The target is ribosome-binding factor A from Candidatus Falkowbacteria.

Target sequence: MSLRTEQFSKLLKRELGEYFLKEIEFPNGCFATITRINVAPDLKYGEVWLSILPEKFVPVALKTISKRIHGFEKKFFKKSSSKFIPKLIFKLDTGESEAEEVERLIAQIQDESNSIK

Starting nanobody, numbered sequentially along the chain: QVQLVESGGGLVQTGDSLRLSCAASGRTSSIYYMGWFRQAPGKERELVAAIDFDGDSTYYADFAKGRFTISRDNAKNMLYLRMSSLKPEDTAVYYCAAAFSTGAPGLPNNWDYWGQGTQVTVSS

In silico complex, binder last:
């Protein structure tokens, strides 16, 4: 991630987090927080990763956010000097992707050792 | 976290009907989309149909419209694809998939979990 996309991701995370607090009504007892944002190098799309609890609210929370995102995109465009507003995709952050990556790497190493034999 | 197991594939004749099933287990309460993809030899995996968690939205590839019906039974954690008027061009491995994402359902990279696939072969 370049410095430009990293700075843009930080701004987007702050602004979107404020929008969630002010403009989005989640189901009672549902807590959603932005854990990270990955923006494409060309700034045309972005992945917004969310922690959503309890788990039973995940799909409803994702749908609620997706339905309200046009309002955010309009406000953010007016505040930003960027000519582009990335198209946002909302994803659940399970916290397991680092563990899965380590497991995949371990399996690859074992396969390479076996093929040397 | 989510395991998907397809069943119901097989060898059928042109014009036949077939119902595919997919059993989901694990972290199923977080699933936003479930769907079916297919892949013929030498071709890219392509969307057949998708359905969101509450059934409000269904998506079909053009080749599936009018012939295939996706449905979902959340109480049983089952996904179904009813295929009718089958053609030899429908011959492929059919994959069940699940996503924790609002991304466009036609893009395979937006899907987080995949089954091992079930073969459907349609003879002339």
């Amino acid at each position: 991630m370049s410095l430009r996309t990293e700075q843009f991701s930080k701004l987007l995370k702050r602004e979107l987090g404020e929008y969630f607090l002010k403009e989005i009504e989640f189901p009672n007892g549902c807590f959603a927080t932005i854990t990270r944002i990955n923006v494409a190098p060309d700034l045309k799309y972005g992945e917004v990763w969310l922690s959503i609890l309890p788990e039973k609210f995940v799909p409803v929370a994702l749908k609620t956010i997706s339905k309200r995102i046009h309002g955010f995109e309009k406000k953010f465009f007016k505040k930003s000097s960027s000519k582009f507003i990335p198209k946002l995709i909302f994803k659940l952050d399970t916290g397991e992707s680092e563990a899965e990556e380590v497991e995949r790497l371990i399996a690859q190493i074992q396969d390479e050792s076996n093929s040397i034999k | 976290q989510v395991q998907l197991v397809e069943s119901g594939g097989g060898l059928v004749q042109t014009g036949d009907s077939l119902r595919l099933s997919c059993a989901a287990s694990g972290r199923t309460s977080s699933i936003y989309y479930m769907g079916w993809f297919r892949q013929a030899p030498g071709k890219e995996r392509e969307l057949v149909a998708a359905i969101d968690f509450d059934g409000d939205s269904t998506y079909y590839a053009d080749f599936a419209k009018g012939r295939f019906t996706i449905s979902r039974d959340n109480a049983k954690n089952m996904l179904y694809l009813r295929m009718s008027s089958l053609k030899p061009e429908d011959t492929a491995v059919y994959y069940c998939a699940a996503a924790f994402s609002t991304g466009a359902p036609g893009l395979p990279n937006n899907w987080d979990y995949w089954g091992q696939g079930t073969q459907v072969t349609v003879s002339s």

All structures and the effects of each sequence change are computed predictions, not measurements.

Problem: Should I prioritize N110L when choosing which binders to make?

Solution: Yes, predicted binding rises. In the binder's CDR3, Asn110 only grazes the target's Ile89, whereas leucine packs against it, probably a better match for that hydrophobic strand residue. Nearby, the binder's Ser101 gains a hydrogen bond to target Lys91, and its Thr102 trades one hydrogen bond to the target's Phe90 backbone for packing on Ser66 and Phe90. This variant becomes the template, the best design so far, on which the next step builds.

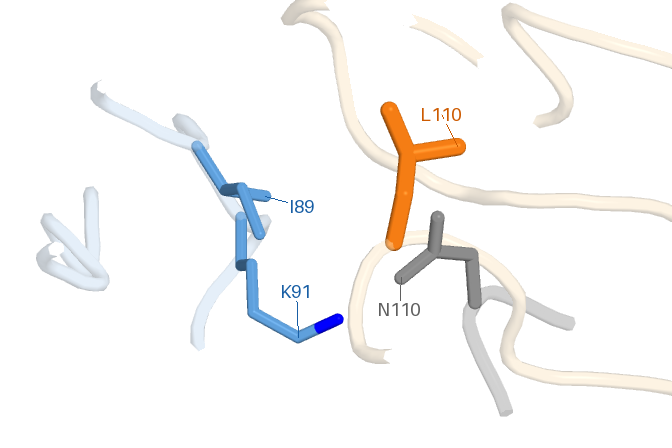
N110L beside target Ile89 and Lys91, with the old side chain gray, the new one orange and target residues blue. Here and below, any dashes link polar atoms that lie close in one sampled model; some don't hold up in repeat predictions, and the text doesn't count them.

Problem: If we introduced F53L, should we expect the binder to improve?

Solution: No, expect a decline. Phe53 in CDR2 covers the target's helical Pro59, Val60 and Lys63, while leucine reaches only Pro59. A broad ring seems to suit this patch better than a smaller hydrophobic group. The template keeps Phe53.

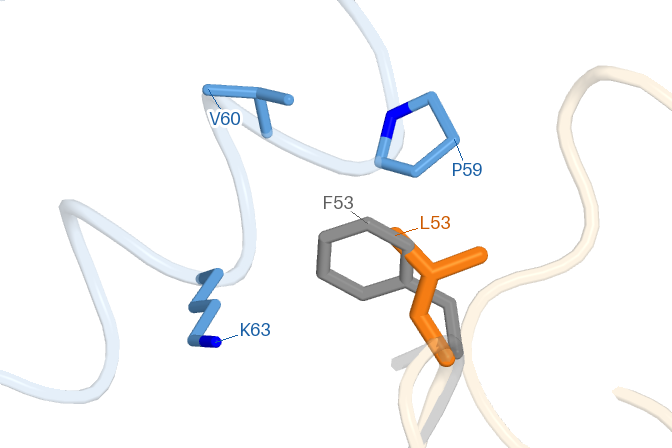
F53L with target Pro59, Val60 and Lys63.

Problem: Would you expect S30E together with S101M to help this binder engage the target?

Solution: No, the pair should hinder engagement severely. In the template, Ser30 of CDR1 hydrogen-bonds to target Glu55 and rests on Val58, while Ser101 of CDR3 hydrogen-bonds to target Lys91. The variant cannot be placed reliably. Glutamate may repel Glu55, and methionine may crowd the interface, but the two effects cannot be separated. Both are dropped.

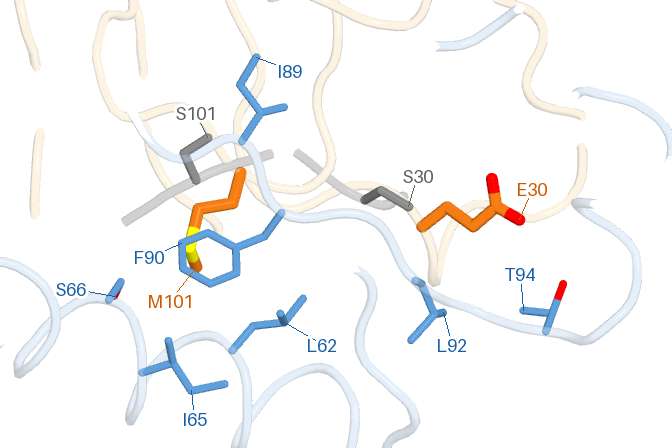
S101M and S30E, with target residues including Leu62, Ile89, Phe90 and Leu92.

Problem: Can you tell me whether binding gets worse or better with S30T?

Solution: Worse, the prediction says. Threonine packs on the target's Glu55 and Val58 but lacks serine's hydrogen bond to Glu55. Its branched shape may misorient the hydroxyl while adding too little packing to compensate. The template is unchanged.

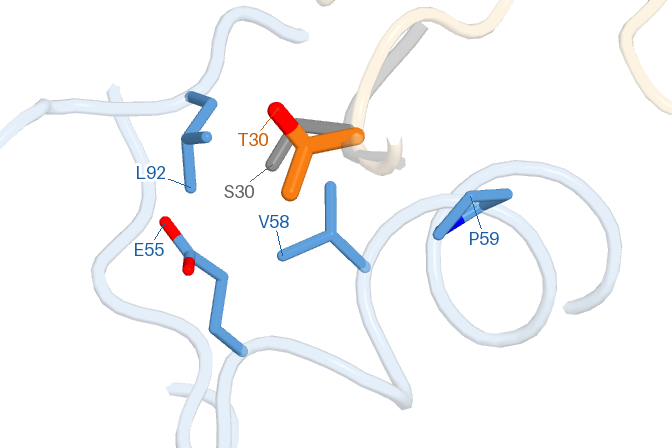
S30T with target Glu55, Val58, Pro59 and Leu92.

Problem: Should I prioritize D56Y among the binders to make?

Solution: There is no particular reason to, as predicted binding is about the same. Asp56 in CDR2 forms a salt bridge with target Lys63, which tyrosine merely brushes. The binder's Asp52 and Asp54 also pair with that lysine, so a third acid may be dispensable. The template keeps Asp56.

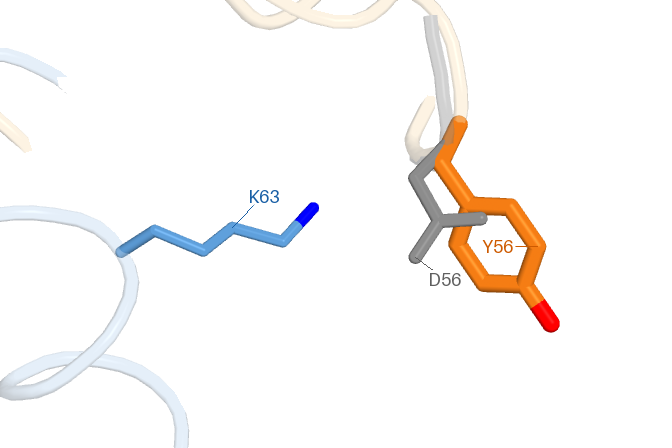
D56Y beside target Lys63.

Problem: If we introduced Y32N, should we expect an improvement?

Solution: No, expect a steep decline. Tyr32 in CDR1 lies against Pro59, Leu62 and Lys63 on the target's helix. With asparagine, no dependable bound arrangement emerges, presumably because a short, polar side chain cannot cover that largely nonpolar surface. Tyr32 stays.

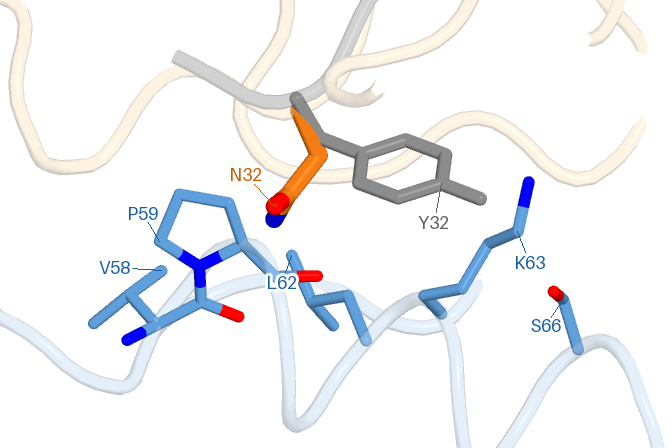
Y32N laid onto the template's pose, with target residues including Pro59, Leu62 and Lys63.

Problem: Would you expect F100Y to help the binder engage the target?

Solution: No, predicted engagement seems unaffected. Both rings at this CDR3 position pack on the target's Leu92 and Thr94, and the backbone hydrogen bond with Leu92 persists. The added hydroxyl finds no partner on the target. The template retains Phe100.

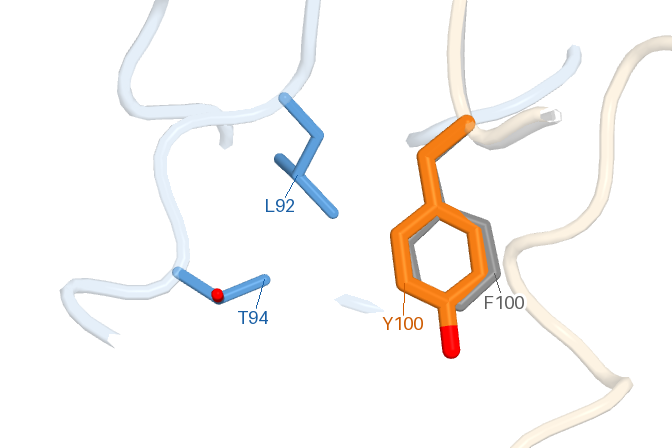
F100Y with target Leu92 and Thr94.

Problem: Does binding get worse or better with the S29G variant?

Solution: Most likely neither, by the prediction. Ser29 in CDR1 only skims the target's Glu55 and Pro59, and glycine still skims Pro59. Removing so peripheral a side chain apparently costs little. The template is unchanged.

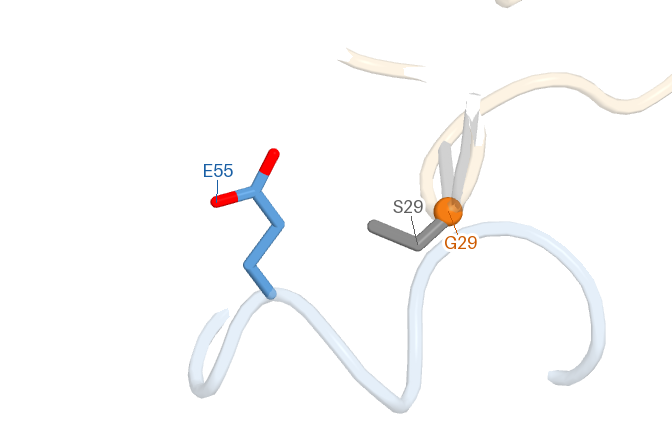
S29G near target Glu55.

Problem: Should I prioritize Y32Q when choosing which binders to make?

Solution: No, predicted binding falls sharply. Tyr32's packing on target Pro59, Leu62 and Lys63 gives way to a complex that cannot be modelled with confidence. Glutamine is longer than asparagine yet fares similarly, suggesting that reach cannot substitute for the ring's flat surface. Tyr32 stays.

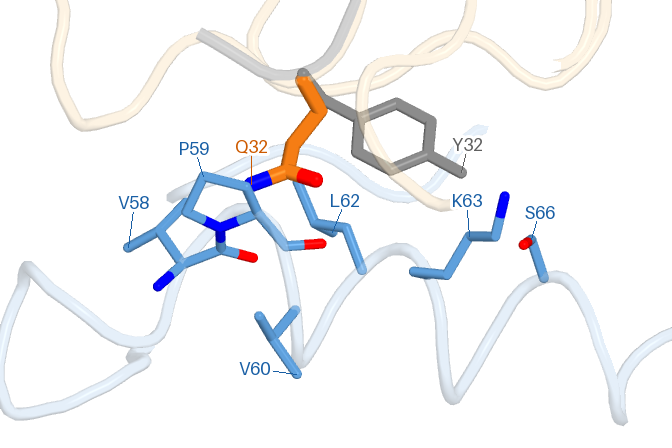
Y32Q laid onto the template's pose, with target residues including Pro59, Leu62 and Lys63.

Problem: If we introduced S29Y, should we expect the binder to improve?

Solution: No, expect a large decline. Serine has only glancing contact with the target's Glu55 and Pro59, yet tyrosine leaves the binder without a credible placement. The contacts do not explain this. Since glycine is tolerated, a bulky ring may crowd the site or distort CDR1. The replacement is dropped.

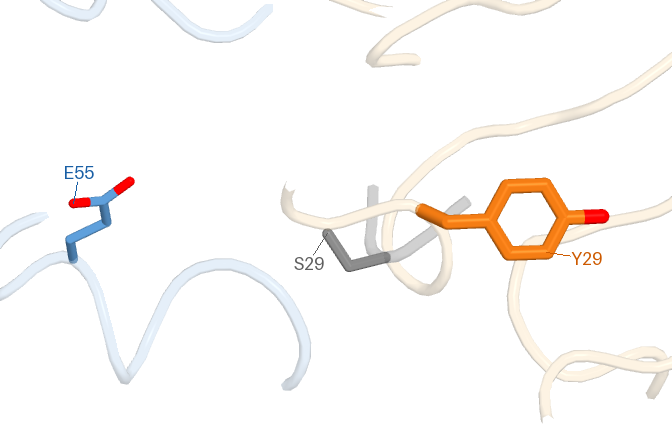
S29Y near target Glu55.

Problem: Would you expect F100Q with D112V to help engagement?

Solution: No, these CDR3 replacements should hinder it greatly. Gln100 keeps the backbone bond and packing with target Leu92 but loses Thr94. Val112 gives up aspartate's salt bridge to target Lys91 and makes no lasting contact. The hydrogen bonds from the binder's Ser30 and Ser101 also disappear. Either replacement could be responsible, and neither is kept.

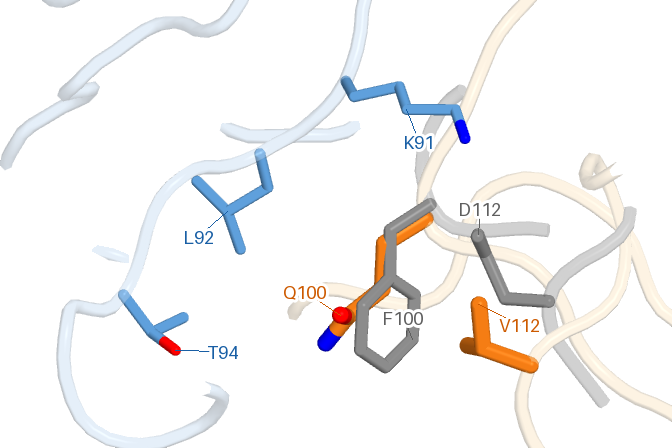
F100Q and D112V with target Lys91, Leu92 and Thr94.

Problem: Can you tell me whether binding gets worse or better with S30L plus A104P?

Solution: Better, most likely, according to the prediction. Leu30 exchanges serine's hydrogen bond for packing on target Glu55 and still contacts Val58. In CDR3, Ala104 has no consistent partner, whereas proline packs on target Lys87 and may stiffen the loop. Threonine at position 30 makes similar contacts yet fares worse, so leucine's greater bulk, the proline or both could explain the gain. This variant becomes the template.

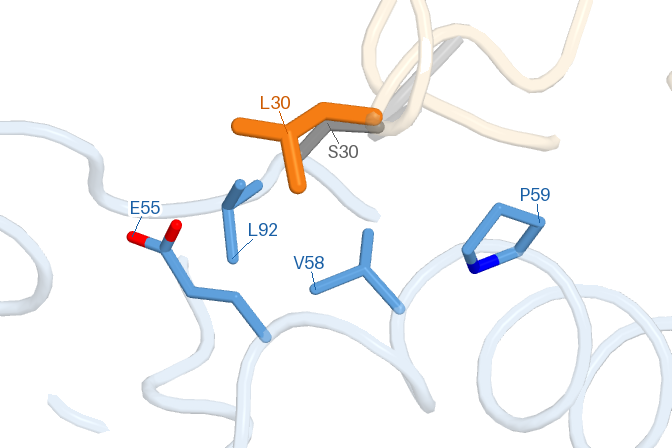
S30L with target Glu55, Val58, Pro59 and Leu92.

Problem: Should I prioritize N109E among the binders to make?

Solution: No particular reason, since predicted binding hardly changes. Glutamate at this CDR3 position loses asparagine's hydrogen bond to target Glu47 but keeps the packing on Tyr45 and the backbone bond to Lys91. The lost bond appears to matter little. The template keeps Asn109.

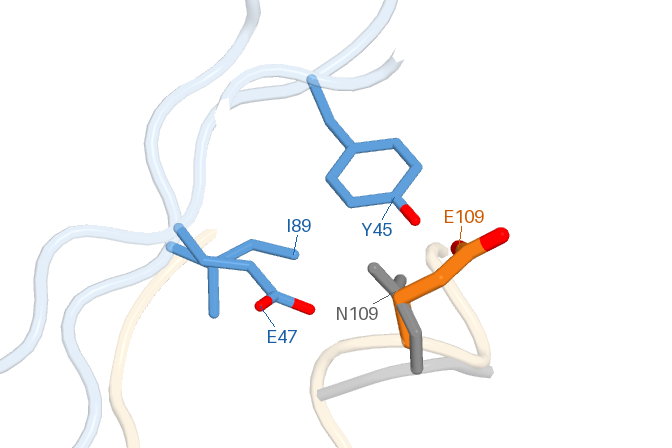
N109E with target Tyr45, Glu47 and Ile89.

Problem: If we introduced L107G and D112Q, should we expect an improvement?

Solution: No, expect no meaningful change. In CDR3, Leu107's packing on target Ile89 and Asp112's salt bridge to target Lys91 both dwindle to faint contacts. The binder's Leu110 also loses its backbone bond to Lys91, while its Pro108 gains packing on target Tyr45. The lost contacts may be secondary, or the gain may offset them. Neither replacement is kept.

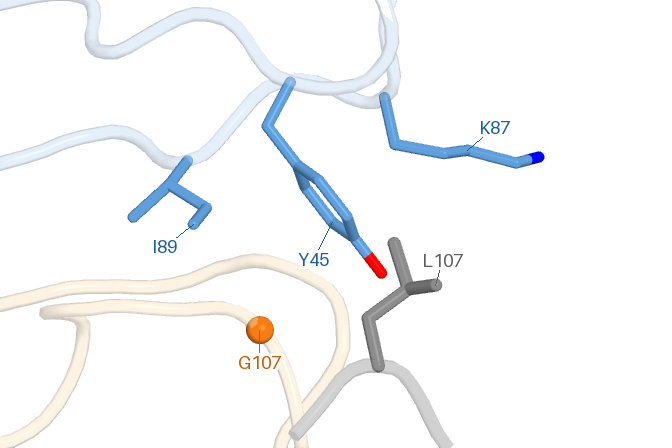
L107G with target Tyr45, Lys87 and Ile89.

Problem: Would you expect F100R to help this binder engage the target?

Solution: No, it should hinder engagement. Arginine keeps the contacts with target Leu92 and adds a salt bridge to Glu96, but loses Thr94, as glutamine does. A ring spanning Leu92 and Thr94 seems worth more than the new charge pair. Phe100 stays.

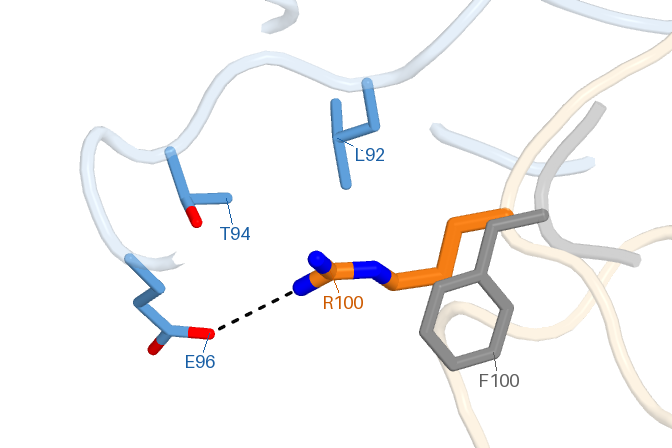
F100R with target Leu92, Thr94 and Glu96.

Problem: Does binding get worse or better with I31M and Y32L together?

Solution: Much worse, the prediction says. In CDR1, Met31 just brushes target Pro59, as isoleucine does. Leu32 retains Pro59 and Leu62 but loses Lys63, and the binder's Asn109 and Leu110 lose their backbone bonds to target Lys91. Earlier steps make the missing tyrosine the likelier cause, though this pair does not isolate it. The template is unchanged.

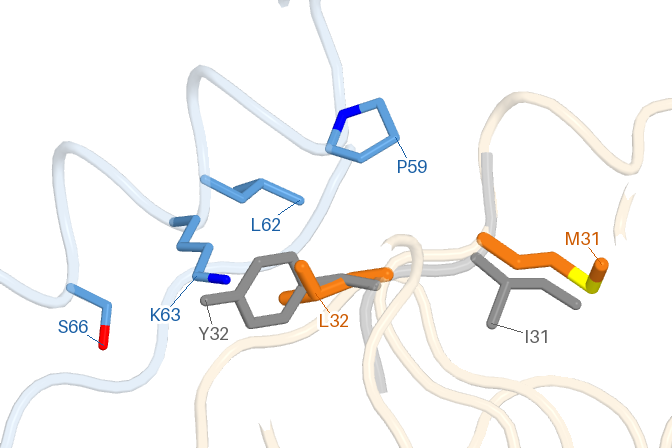
Y32L and I31M with target Pro59, Leu62, Lys63 and Ser66.

Problem: Should I prioritize L107F when choosing which binders to make?

Solution: Not especially, as predicted binding stays about level. Phenylalanine extends leucine's packing on target Ile89 to Tyr45 and Lys87. With glycine also tolerated alongside D112Q, side-chain size here seems to count for little. The template keeps Leu107.

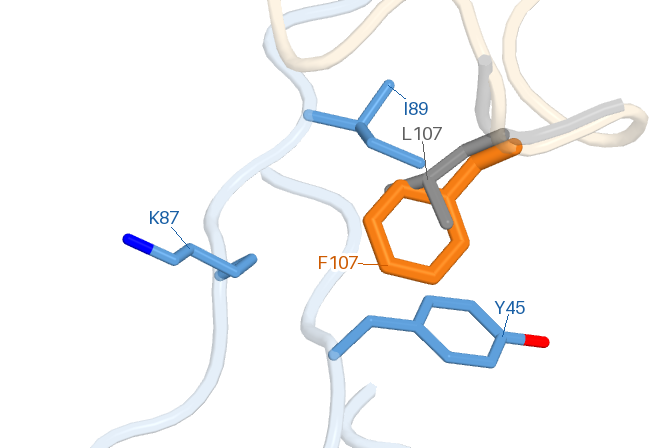
L107F with target Tyr45, Lys87 and Ile89.

The best design overall is the template from step 12, carrying N110L, S30L and A104P. It has a confidently modelled interface and is predicted to bind better than the starting nanobody.

Final sequence: QVQLVESGGGLVQTGDSLRLSCAASGRTSLIYYMGWFRQAPGKERELVAAIDFDGDSTYYADFAKGRFTISRDNAKNMLYLRMSSLKPEDTAVYYCAAAFSTGPPGLPNLWDYWGQGTQVTVSS

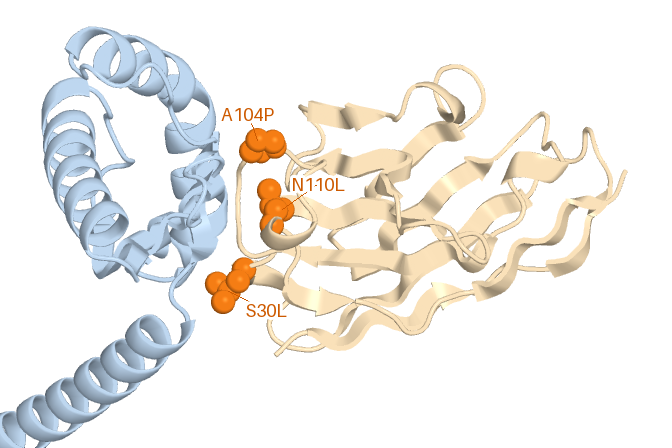
The final complex, with the target pale blue, the binder pale orange and side chains that differ from the start as orange spheres.

The predictions favor a binder that covers the target's helix with aromatic rings: Tyr32 over Pro59, Leu62 and Lys63, and Phe53 over Pro59, Val60 and Lys63. Binder acids surround that lysine, though Asp56 appears replaceable. Along the target's strand, the favored designs keep backbone hydrogen bonds from CDR3 to Phe90, Lys91 and Leu92, place phenylalanine or tyrosine at binder position 100 against Leu92 and Thr94, and set a hydrophobic Leu110 against Ile89. The binder's Leu30 and Pro104 are favored as a pair, while positions 107 and 109 look permissive.

In the binder, the predictions argue against giving up the ring at 32, 53 or 100, placing a bulky tyrosine at 29 or threonine at 30, and combining Glu30 with Met101. An added contact or salt bridge is not by itself a sign of better predicted binding.